# Edits to an antibody Fv modelled against human C2orf76

The target is the human UPF0538 protein C2orf76.

Target sequence: MAPGEVTITVRLIRSFEHRNFKPVVYHGVNLDQTVKEFIVFLKQDIPLRTNLPPPFRNYKYDALKIIHQAHKSKTNELVLSLEDDERLLLKEDSTLKAAGIASETEIAFFCEEDYKNYKANPISSW

Starting Fv, with VH and VL each numbered sequentially: VH: QVQLVQSGAEVKKPGASVKVSCKAFGYSVNQSIIHWVRQAPGQGLEWVGWIRLYDGDTNYAQKFQGRVTMTRDTSISTAYMELSRLRSDDTAVYYCARGGGESSGLAIWGQGTMVTVSS VL: DIQMTQSPSSVSASVGDRVTIACRASESNDNPLNWYQQRPGKAPQLLIYANDKLESGVPSRFSGSGSGTDFTLTINSLQPEDFATYYCQQNHSVHFTFGGGTKLEIK

Computed backbone of the complex, before any changes:
């Protein structure tokens, strides 16, 4: 319960077109760390979570984007918004705080290449 | 720039317990996952378990279930491994290690702690 | 439990030689395989991660390959500092397993 620590939800996204994702809750997240430091942590922690199915534990996540901020109304969106990357896509050398992360923020964690491909052609595959 | 520094060598009798410390320097350790790996003299590396520092969750190799306890004190950036009911074949160097920057492997290692169990 | 078998257990070679070290997992899986170098009296150092990726600062004469159950570490043009023990390691689920090691000795 240290000052400056928050609870956030990380949405692991394996497939944008098939809406294949799972949330993981992280307590005690220090907002003064960099985005790069947090990504390193996530890459090491997620494979060790026994409550995640193996396909989610071993995927090639490498990018973070804010889904919504703590003061927004809840939305039922099943797909990560493709807009506002300049503001919501996290830059590695920024702190989580400077990137706009606060208590109750939900952040998508995904493969950047998958995101770029989906963004270029956002039609669901069958 | 991240560094792990371990407590000094220990000499113990069979049946005793030992507690080895591993202090992290550099980044916040609340996000660290610390692995413990041991190496008996002239032998290979043997994974003992890990502890996730932010919530204290642990996982141990089956061989050590019931004898090992891993704990942490995040206020001093320190992980601990305690091994109980020591036997002579527990004589080993005990390393702490963690992952590093972009790699998936154990990139950062402590200097090791020699634990000698002898009558 | 997954077992990791390394071969050979030791190898003698000369400076300038090419050496290949094998590591076999008891079961096929998609988990990344890592290689470590350990010099006498020192902690292990990560050499190769995720099957074939060089850790920062590792010379290009080191390379890794393989998938499934069979993996290799290759050292081209051995240097005096390469005489050490080499370990492979893979995680399975949430447990880590090391191979038995391969000691590389000067001929």
């Amino acid at each position: 319960m240290a000052p400056g620590e928050v609870t956030i939800t990380v949405r692991l996204i394996r497939s944008f077109e098939h809406r294949n994702f799972k949330p993981v809750v992280y307590h005690g997240v220090n907002l003064d760390q960099t985005v790069k430091e947090f990504i390193v942590f996530l890459k090491q922690d997620i494979p060790l979570r026994t409550n995640l199915p193996p396909p989610f534990r071993n995927y090639k996540y490498d990018a973070l984007k804010i889904i919504h901020q703590a003061h927004k109304s809840k939305t039922n969106e099943l797909v990560l918004s493709l807009e506002d990357d300049e503001r919501l896509l996290l830059k590695e050398d920024s702190t989580l705080k400077a990137a706009g992360i606060a208590s109750e923020t939900e952040i998508a964690f995904f493969c950047e290449e998958d995101y770029k491909n989906y963004k270029a052609n956002p039609i669901s595959s069958w | 720039q991240v560094q792990l520094v371990q407590s000094g060598a220990e000499v113990k009798k069979p049946g005793a317990s030992v507690k080895v410390s591993c202090k992290a320097f550099g980044y916040s350790v609340n996000q660290s996952i610390i692995h413990w790996v041991r190496q008996a003299p002239g032998q290979g590396l043997e994974w003992v378990g890990w502890i996730r520092l932010y919530d204290g969750d642990t996982n141990y190799a089956q061989k050590f279930q019931g004898r090992v306890t891993m704990t942490r004190d995040t206020s001093i950036s320190t992980a601990y491994m305690e091994l109980s009911r020591l036997r002579s074949d527990d004589t080993a160097v005990y390393y702490c290690a963690r992952g590093g920057g972009e790699s998936s492997g154990l990139a950062i290692w402590g200097q090791g702690t020699m634990v000698t169990v002898s009558s | 439990d997954i077992q990791m078998t390394q071969s050979p257990s030791s190898v003698s070679a000369s400076v300038g030689d090419r050496v290949t070290i094998a590591c076999r997992a008891s079961e096929s899986n998609d988990n990344p395989l890592n290689w470590y170098q350990q010099r006498p009296g020192k902690a292990p150092q990560l050499l190769i991660y995720a099957n074939d990726k060089l850790e920062s600062g590792v010379p290009s004469r080191f390379s890794g390959s393989g998938s499934g159950t069979d993996f290799t570490l290759t050292i081209n043009s051995l240097q005096p500092e390469d005489f050490a023990t080499y370990y492979c390691q893979q995680n399975h689920s949430v447990h880590f397993t090391f191979g038995g090691g391969t000691k590389l000795e000067i001929k």

All structures and binding effects described here are computed predictions rather than measurements.

## Trial 1: VH Q31R

VH Q31R puts a positive charge in CDR-H1, where the glutamine rests against target F41. Predicted binding is weaker, and the starting design remains the template. The model cannot place the variant reliably, so a poor match between the charge and this aromatic surface is only a possible explanation.

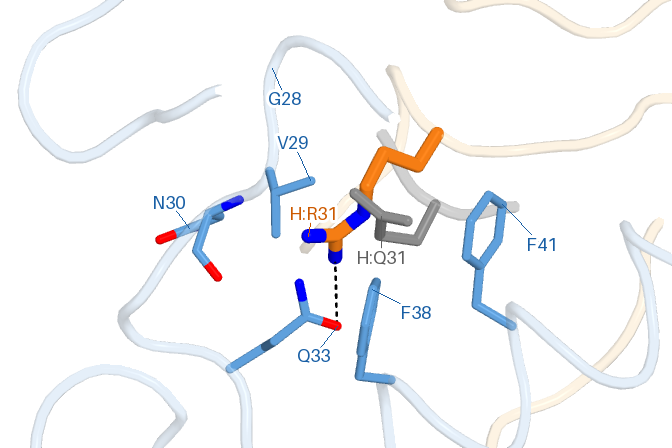
VH Q31R, with the old side chain in gray, the new one in orange and target residues, including Q33, F38 and F41, in blue. Each close-up shows one of several predicted models, with close polar atoms joined by dashes; the text counts only contacts that most of the models share.

## Trial 2: VH S103Y

In CDR-H3, VH S103Y replaces a serine that only grazes target Q44. Predicted binding is about the same, and the template keeps serine. The variant's pose is uncertain, so no contacts can be assigned to the ring.

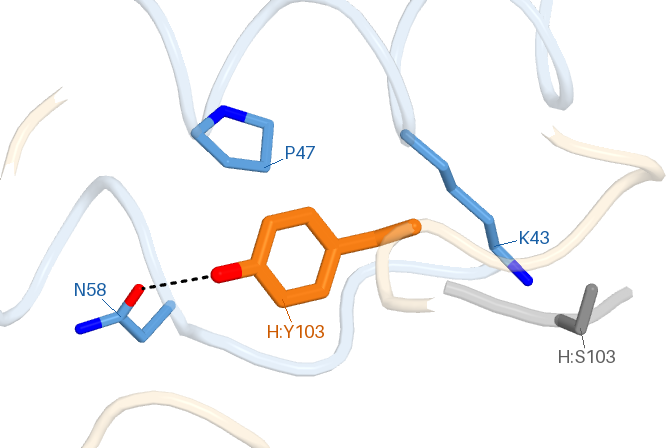
VH S103Y near target K43, P47 and N58, with the old binder superimposed on the new pose.

## Trial 3: VH I33L and G99L

VH I33L alters a CDR-H1 residue lying against target Q44, D45 and L48, while VH G99L enlarges a CDR-H3 glycine that brushes target Q44. By the model, this variant is less likely to bind, and neither edit is kept. No dependable pose emerges, and the loss cannot be traced to either leucine alone.

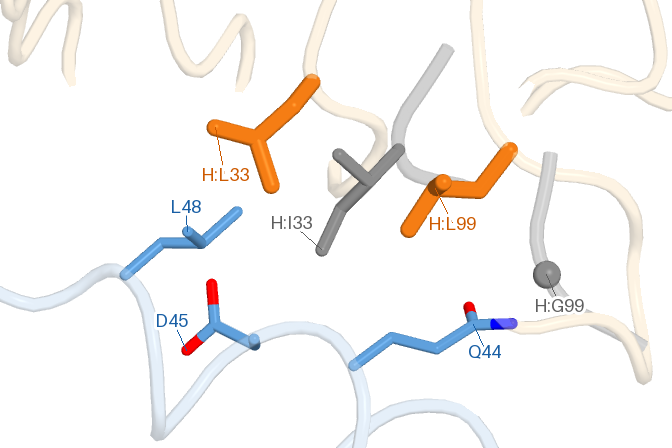
VH I33L and G99L with target Q44, D45 and L48.

## Trial 4: VH N30L and S104V

VH N30L replaces a CDR-H1 asparagine in faint contact with target E5, and VH S104V replaces a CDR-H3 serine with no stable partner. The modelled interface improves, and both edits enter the template.

VH L30 makes no lasting contact, but VH V104 settles against target Q44 and P47. Nearby, the VH G101 backbone hydrogen-bonds to target Q44, and VH E102 meets target K43. Nonpolar packing by valine is a plausible contributor, although neither edit is tested alone.

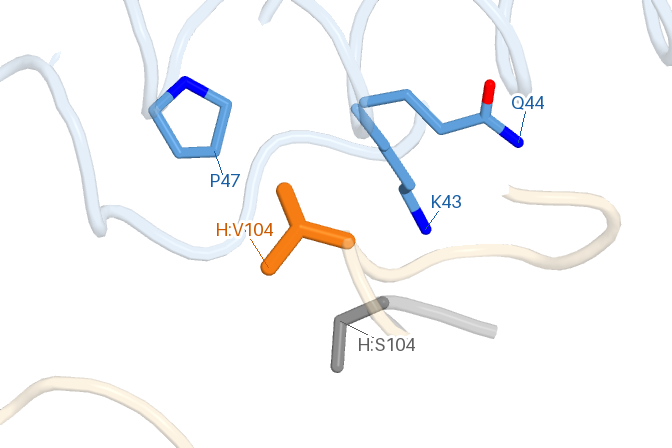
VH S104V beside target K43, Q44 and P47, with the old binder superimposed on the new pose.

## Trial 5: VH G99N and VL N31S

VH G99N adds an amide where glycine skims target Q44, and VL N31S shortens a CDR-L1 residue hydrogen-bonded to target N58. The pair leaves predicted binding essentially unchanged and is not adopted.

VH N99 lies against target Q44 and hydrogen-bonds to it, whereas VL S31 scarcely reaches target N58. Other CDR-H3 contacts rearrange, with VH V104 exchanging target P47 for K43. Gains and losses may cancel.

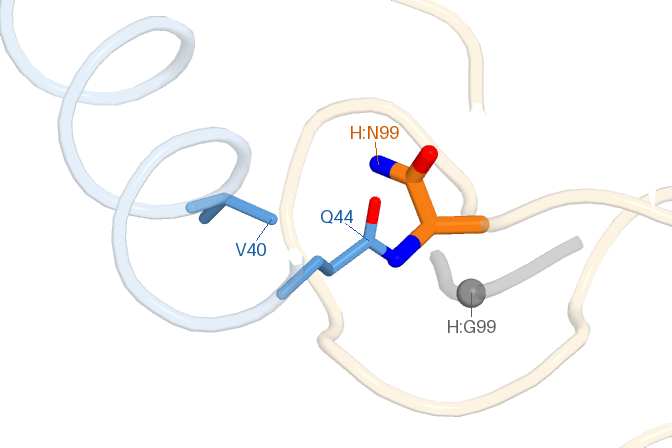
VH G99N with target V40 and Q44.

## Trial 6: VL N91R

VL N91R lengthens a CDR-L3 residue that has no consistent contact with the target. The edit is predicted to boost binding and joins the template.

VL R91 leans on target P47 and forms no salt bridge, suggesting that its reach matters more than its charge. The gain comes despite lost hydrogen bonds from VH Y54 to target D45 and from the VH G101 backbone to target Q44.

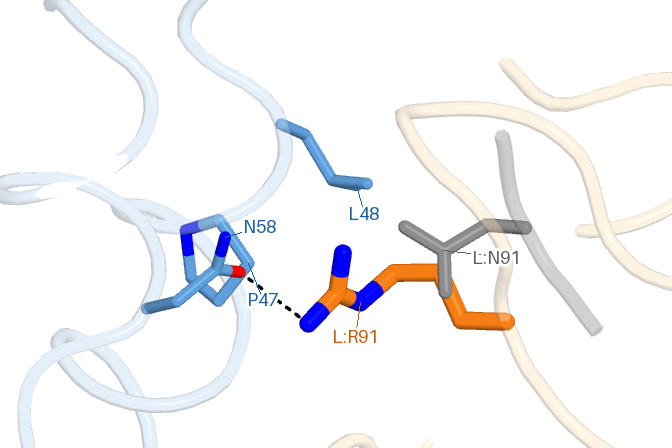
VL N91R with target P47, L48 and N58.

## Trial 7: VH E102S

VH E102S removes a CDR-H3 charge at the fringe of target K36 and V40. The variant is about as likely to bind, by the model, so glutamate stays.

The serine sits against target K36, and VH Y54 recovers its hydrogen bond to target D45, while contacts with target Q33 and T50 are lost elsewhere. The negative charge appears dispensable.

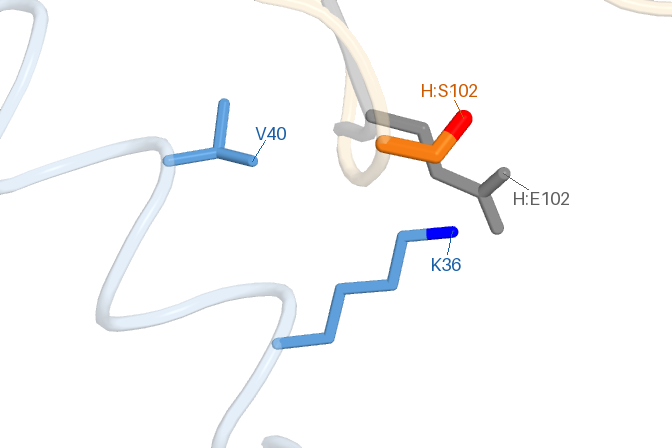
VH E102S with target K36 and V40.

## Trial 8: VL R91W

VL R91W substitutes a bulky aromatic ring for the arginine resting on target P47. The modelled interface deteriorates, and the template retains arginine.

Tryptophan makes only glancing contact with target P47, L48 and N58. Heavy-chain contacts also shift, with VH Q31 and S103 losing hydrogen bonds. A rigid ring probably follows this surface less well than a long, flexible chain.

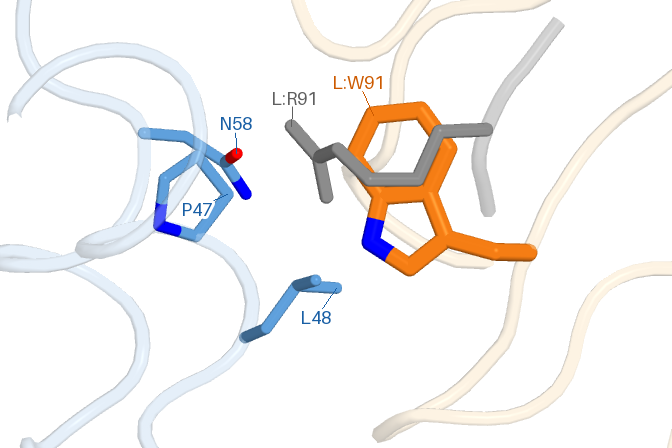
VL R91W with target P47, L48 and N58.

## Trial 9: VH G101L

VH G101L adds a hydrophobic side chain to CDR-H3, where glycine lightly touches target K36, E37 and V40. Predicted binding is stronger, and this variant becomes the template.

Leucine itself only brushes target E37 and V40, and VH E102 now lies near the like charge of target E37. These contacts do not explain the gain. Replacing glycine may restrict the loop to a useful shape.

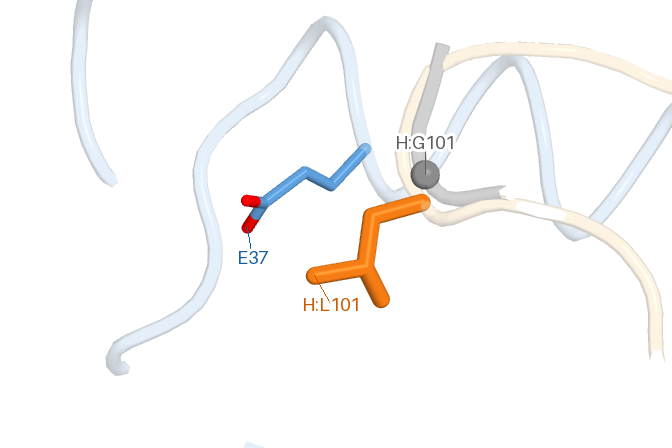
VH G101L with target E37.

## Trial 10: VH S28T and E102L

VH S28T modifies a CDR-H1 serine hydrogen-bonded to target N30. VH E102L removes a glutamate that forms a salt bridge with target K36 but sits close to target E37. The modelled interface is no better or worse overall, and the template stands.

VH T28 contacts target Q33 instead, and VH L102 lies across target K36 and E37. Added packing and relief of charge repulsion may offset the lost polar bonds.

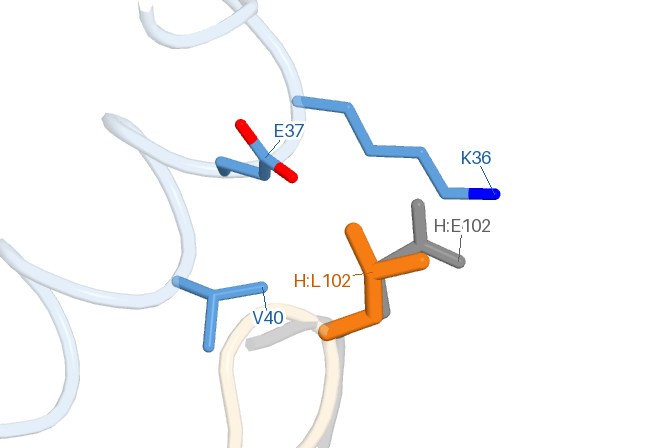
VH E102L with target K36, E37 and V40.

## Trial 11: VH G100H

VH G100H places a ring on a CDR-H3 glycine whose backbone hydrogen-bonds to target Q44. Predicted binding is far weaker, and the edit is discarded.

Histidine loses that bond and hardly engages target V40 or Q44. VH E102 and V104 also lose their packing against target K36 and K43, respectively. Glycine's small size or backbone freedom likely lets the loop sit close to this helix.

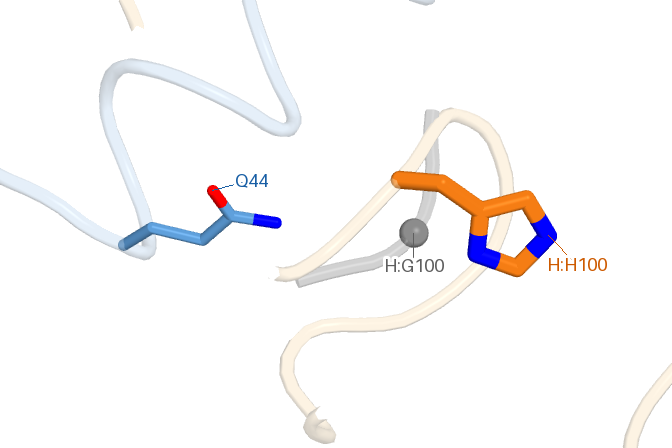
VH G100H with target Q44.

## Trial 12: VL P32E

In CDR-L1, VL P32E replaces a proline that has no persistent target contact. Little changes in predicted binding, and proline is retained. The glutamate approaches target K60 without forming a salt bridge, so the opposite charges are probably too loosely paired to help.

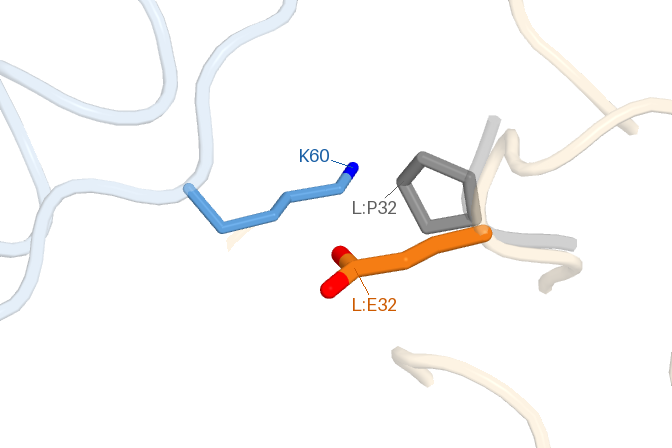
VL P32E with target K60.

## Trial 13: VH L101P

VH L101P exchanges the leucine skimming target E37 and V40 for proline. This is predicted to diminish binding slightly, so leucine stays.

Proline fits more closely against target E37, but VH Y27 loses contact with target Q33. If restricting this loop helps, proline may impose a somewhat less suitable shape.

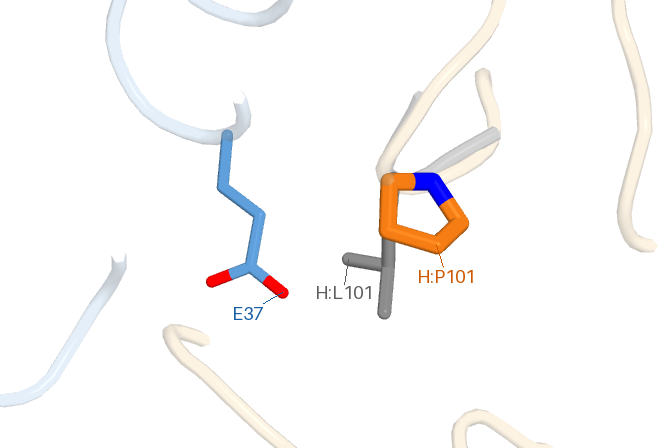
VH L101P with target E37.

## Trial 14: VH I33Y

VH I33Y introduces a phenol where isoleucine contacts target Q44, D45 and L48. Predicted binding holds level, and the template is unchanged.

Tyrosine still covers target D45 and L48 and adds a hydrogen bond to that aspartate. VH R52 loses both its salt bridge with target D45 and its proximity to the like-charged target R49. One polar partner for the aspartate seems to substitute for another.

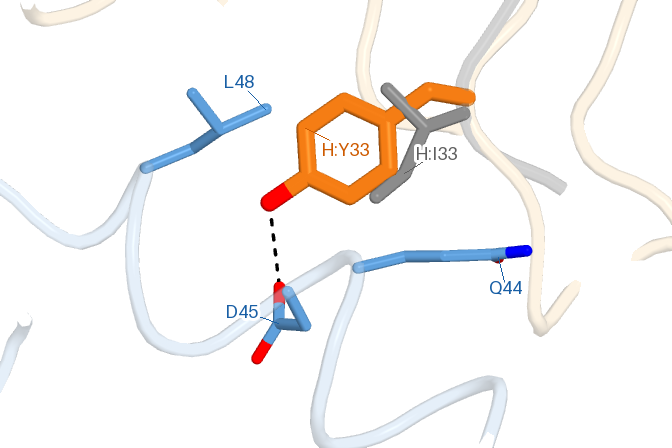
VH I33Y with target Q44, D45 and L48.

## Trial 15: VH S103Q

VH S103Q extends a residue that now hydrogen-bonds to target Q44 through its backbone. The model finds binding about equally likely, and serine remains.

Glutamine preserves that bond. VH V104 gains contact with target Q44, while VH E102 loses its salt bridge. A mainly backbone role would fit the tolerance of both glutamine and tyrosine here.

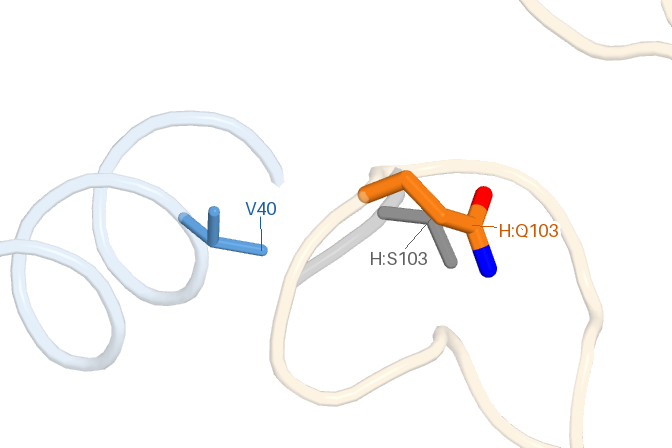
VH S103Q with target V40.

## Trial 16: VH Y27L and VL V94E

VH Y27L removes a CDR-H1 tyrosine that touches target Q33 and hydrogen-bonds to target E37. VL V94E replaces a CDR-L3 valine set against target L48 and T50. Together they have little effect on predicted binding, and neither is carried forward.

VH L27 contacts target D32 instead. VL E94 keeps target T50, gives up target L48 and forms a salt bridge with target R57. That bridge may compensate for the losses, but the individual effects are unresolved.

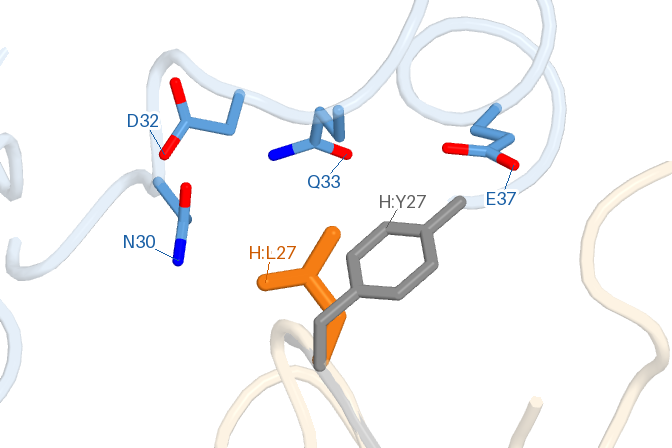
VH Y27L with target N30, D32, Q33 and E37.

## Trial 17: VH Q31W

VH Q31W replaces the glutamine that rests on target F41 and now hydrogen-bonds to target Q33. Predicted binding stays much the same, and the template keeps glutamine.

Tryptophan spreads over target Y26, G28, V29, F38 and F41 and hydrogen-bonds to the target G28 backbone. Losing the glutamine's hydrogen bond and the VH E102 salt bridge may cancel the benefit of broader packing.

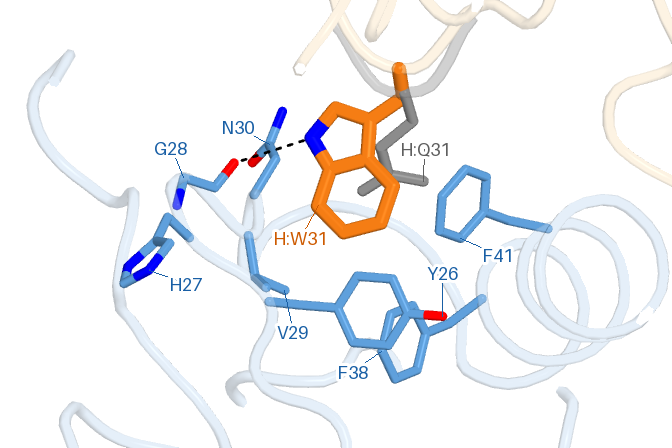
VH Q31W with target residues including Y26, G28, V29, F38 and F41.

## The final design and what the predictions favor

The best design is the template from trial 9, carrying VH N30L, G101L and S104V together with VL N91R. Its predicted binding is far stronger than that of the start, and its interface is modelled with confidence.

Final sequence: VH: QVQLVQSGAEVKKPGASVKVSCKAFGYSVLQSIIHWVRQAPGQGLEWVGWIRLYDGDTNYAQKFQGRVTMTRDTSISTAYMELSRLRSDDTAVYYCARGGLESVGLAIWGQGTMVTVSS VL: DIQMTQSPSSVSASVGDRVTIACRASESNDNPLNWYQQRPGKAPQLLIYANDKLESGVPSRFSGSGSGTDFTLTINSLQPEDFATYYCQQRHSVHFTFGGGTKLEIK

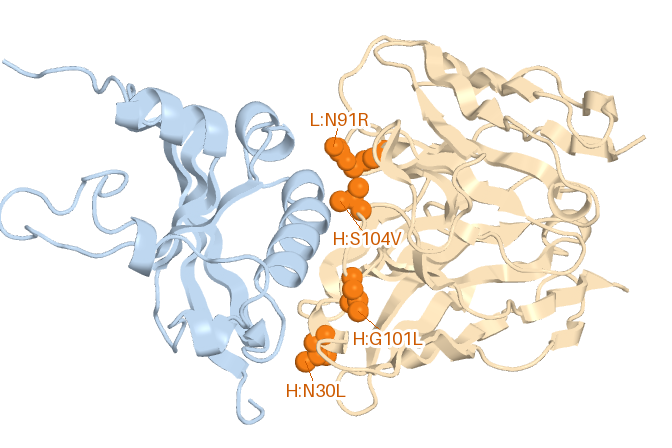
The final complex, with the target in pale blue, the binder in pale orange and side chains that differ from the start as orange spheres.

The predictions favor a binder that fits closely along the target's helical surface from K36 to L48. In CDR-H3, the backbones of VH G100 and S103 hydrogen-bond to target Q44, with glycine preferred at VH 100 and leucine at VH 101. Valine at VH 104 supplies compact packing on target K43, although its benefit is seen only together with VH N30L.

Target L48 is surrounded by the hydrophobic VH I33, VH W50, VL V94 and VL F96, while target P47 suits a long, flexible arginine at VL 91. Target D45 takes polar partners in VH R52 and Y54, and target F41 lies against VH Q31 and Y54. VH Y27 and S28 add hydrogen bonds to target E37 and N30, respectively.

The model disfavors histidine at VH 100 most strongly. It also disfavors tryptophan at VL 91, arginine at VH 31, paired leucines at VH 33 and 99 and, slightly, proline at VH 101. VH 102 and 103 tolerate varied side chains, and added contacts often bring no predicted gain when existing ones are lost in exchange.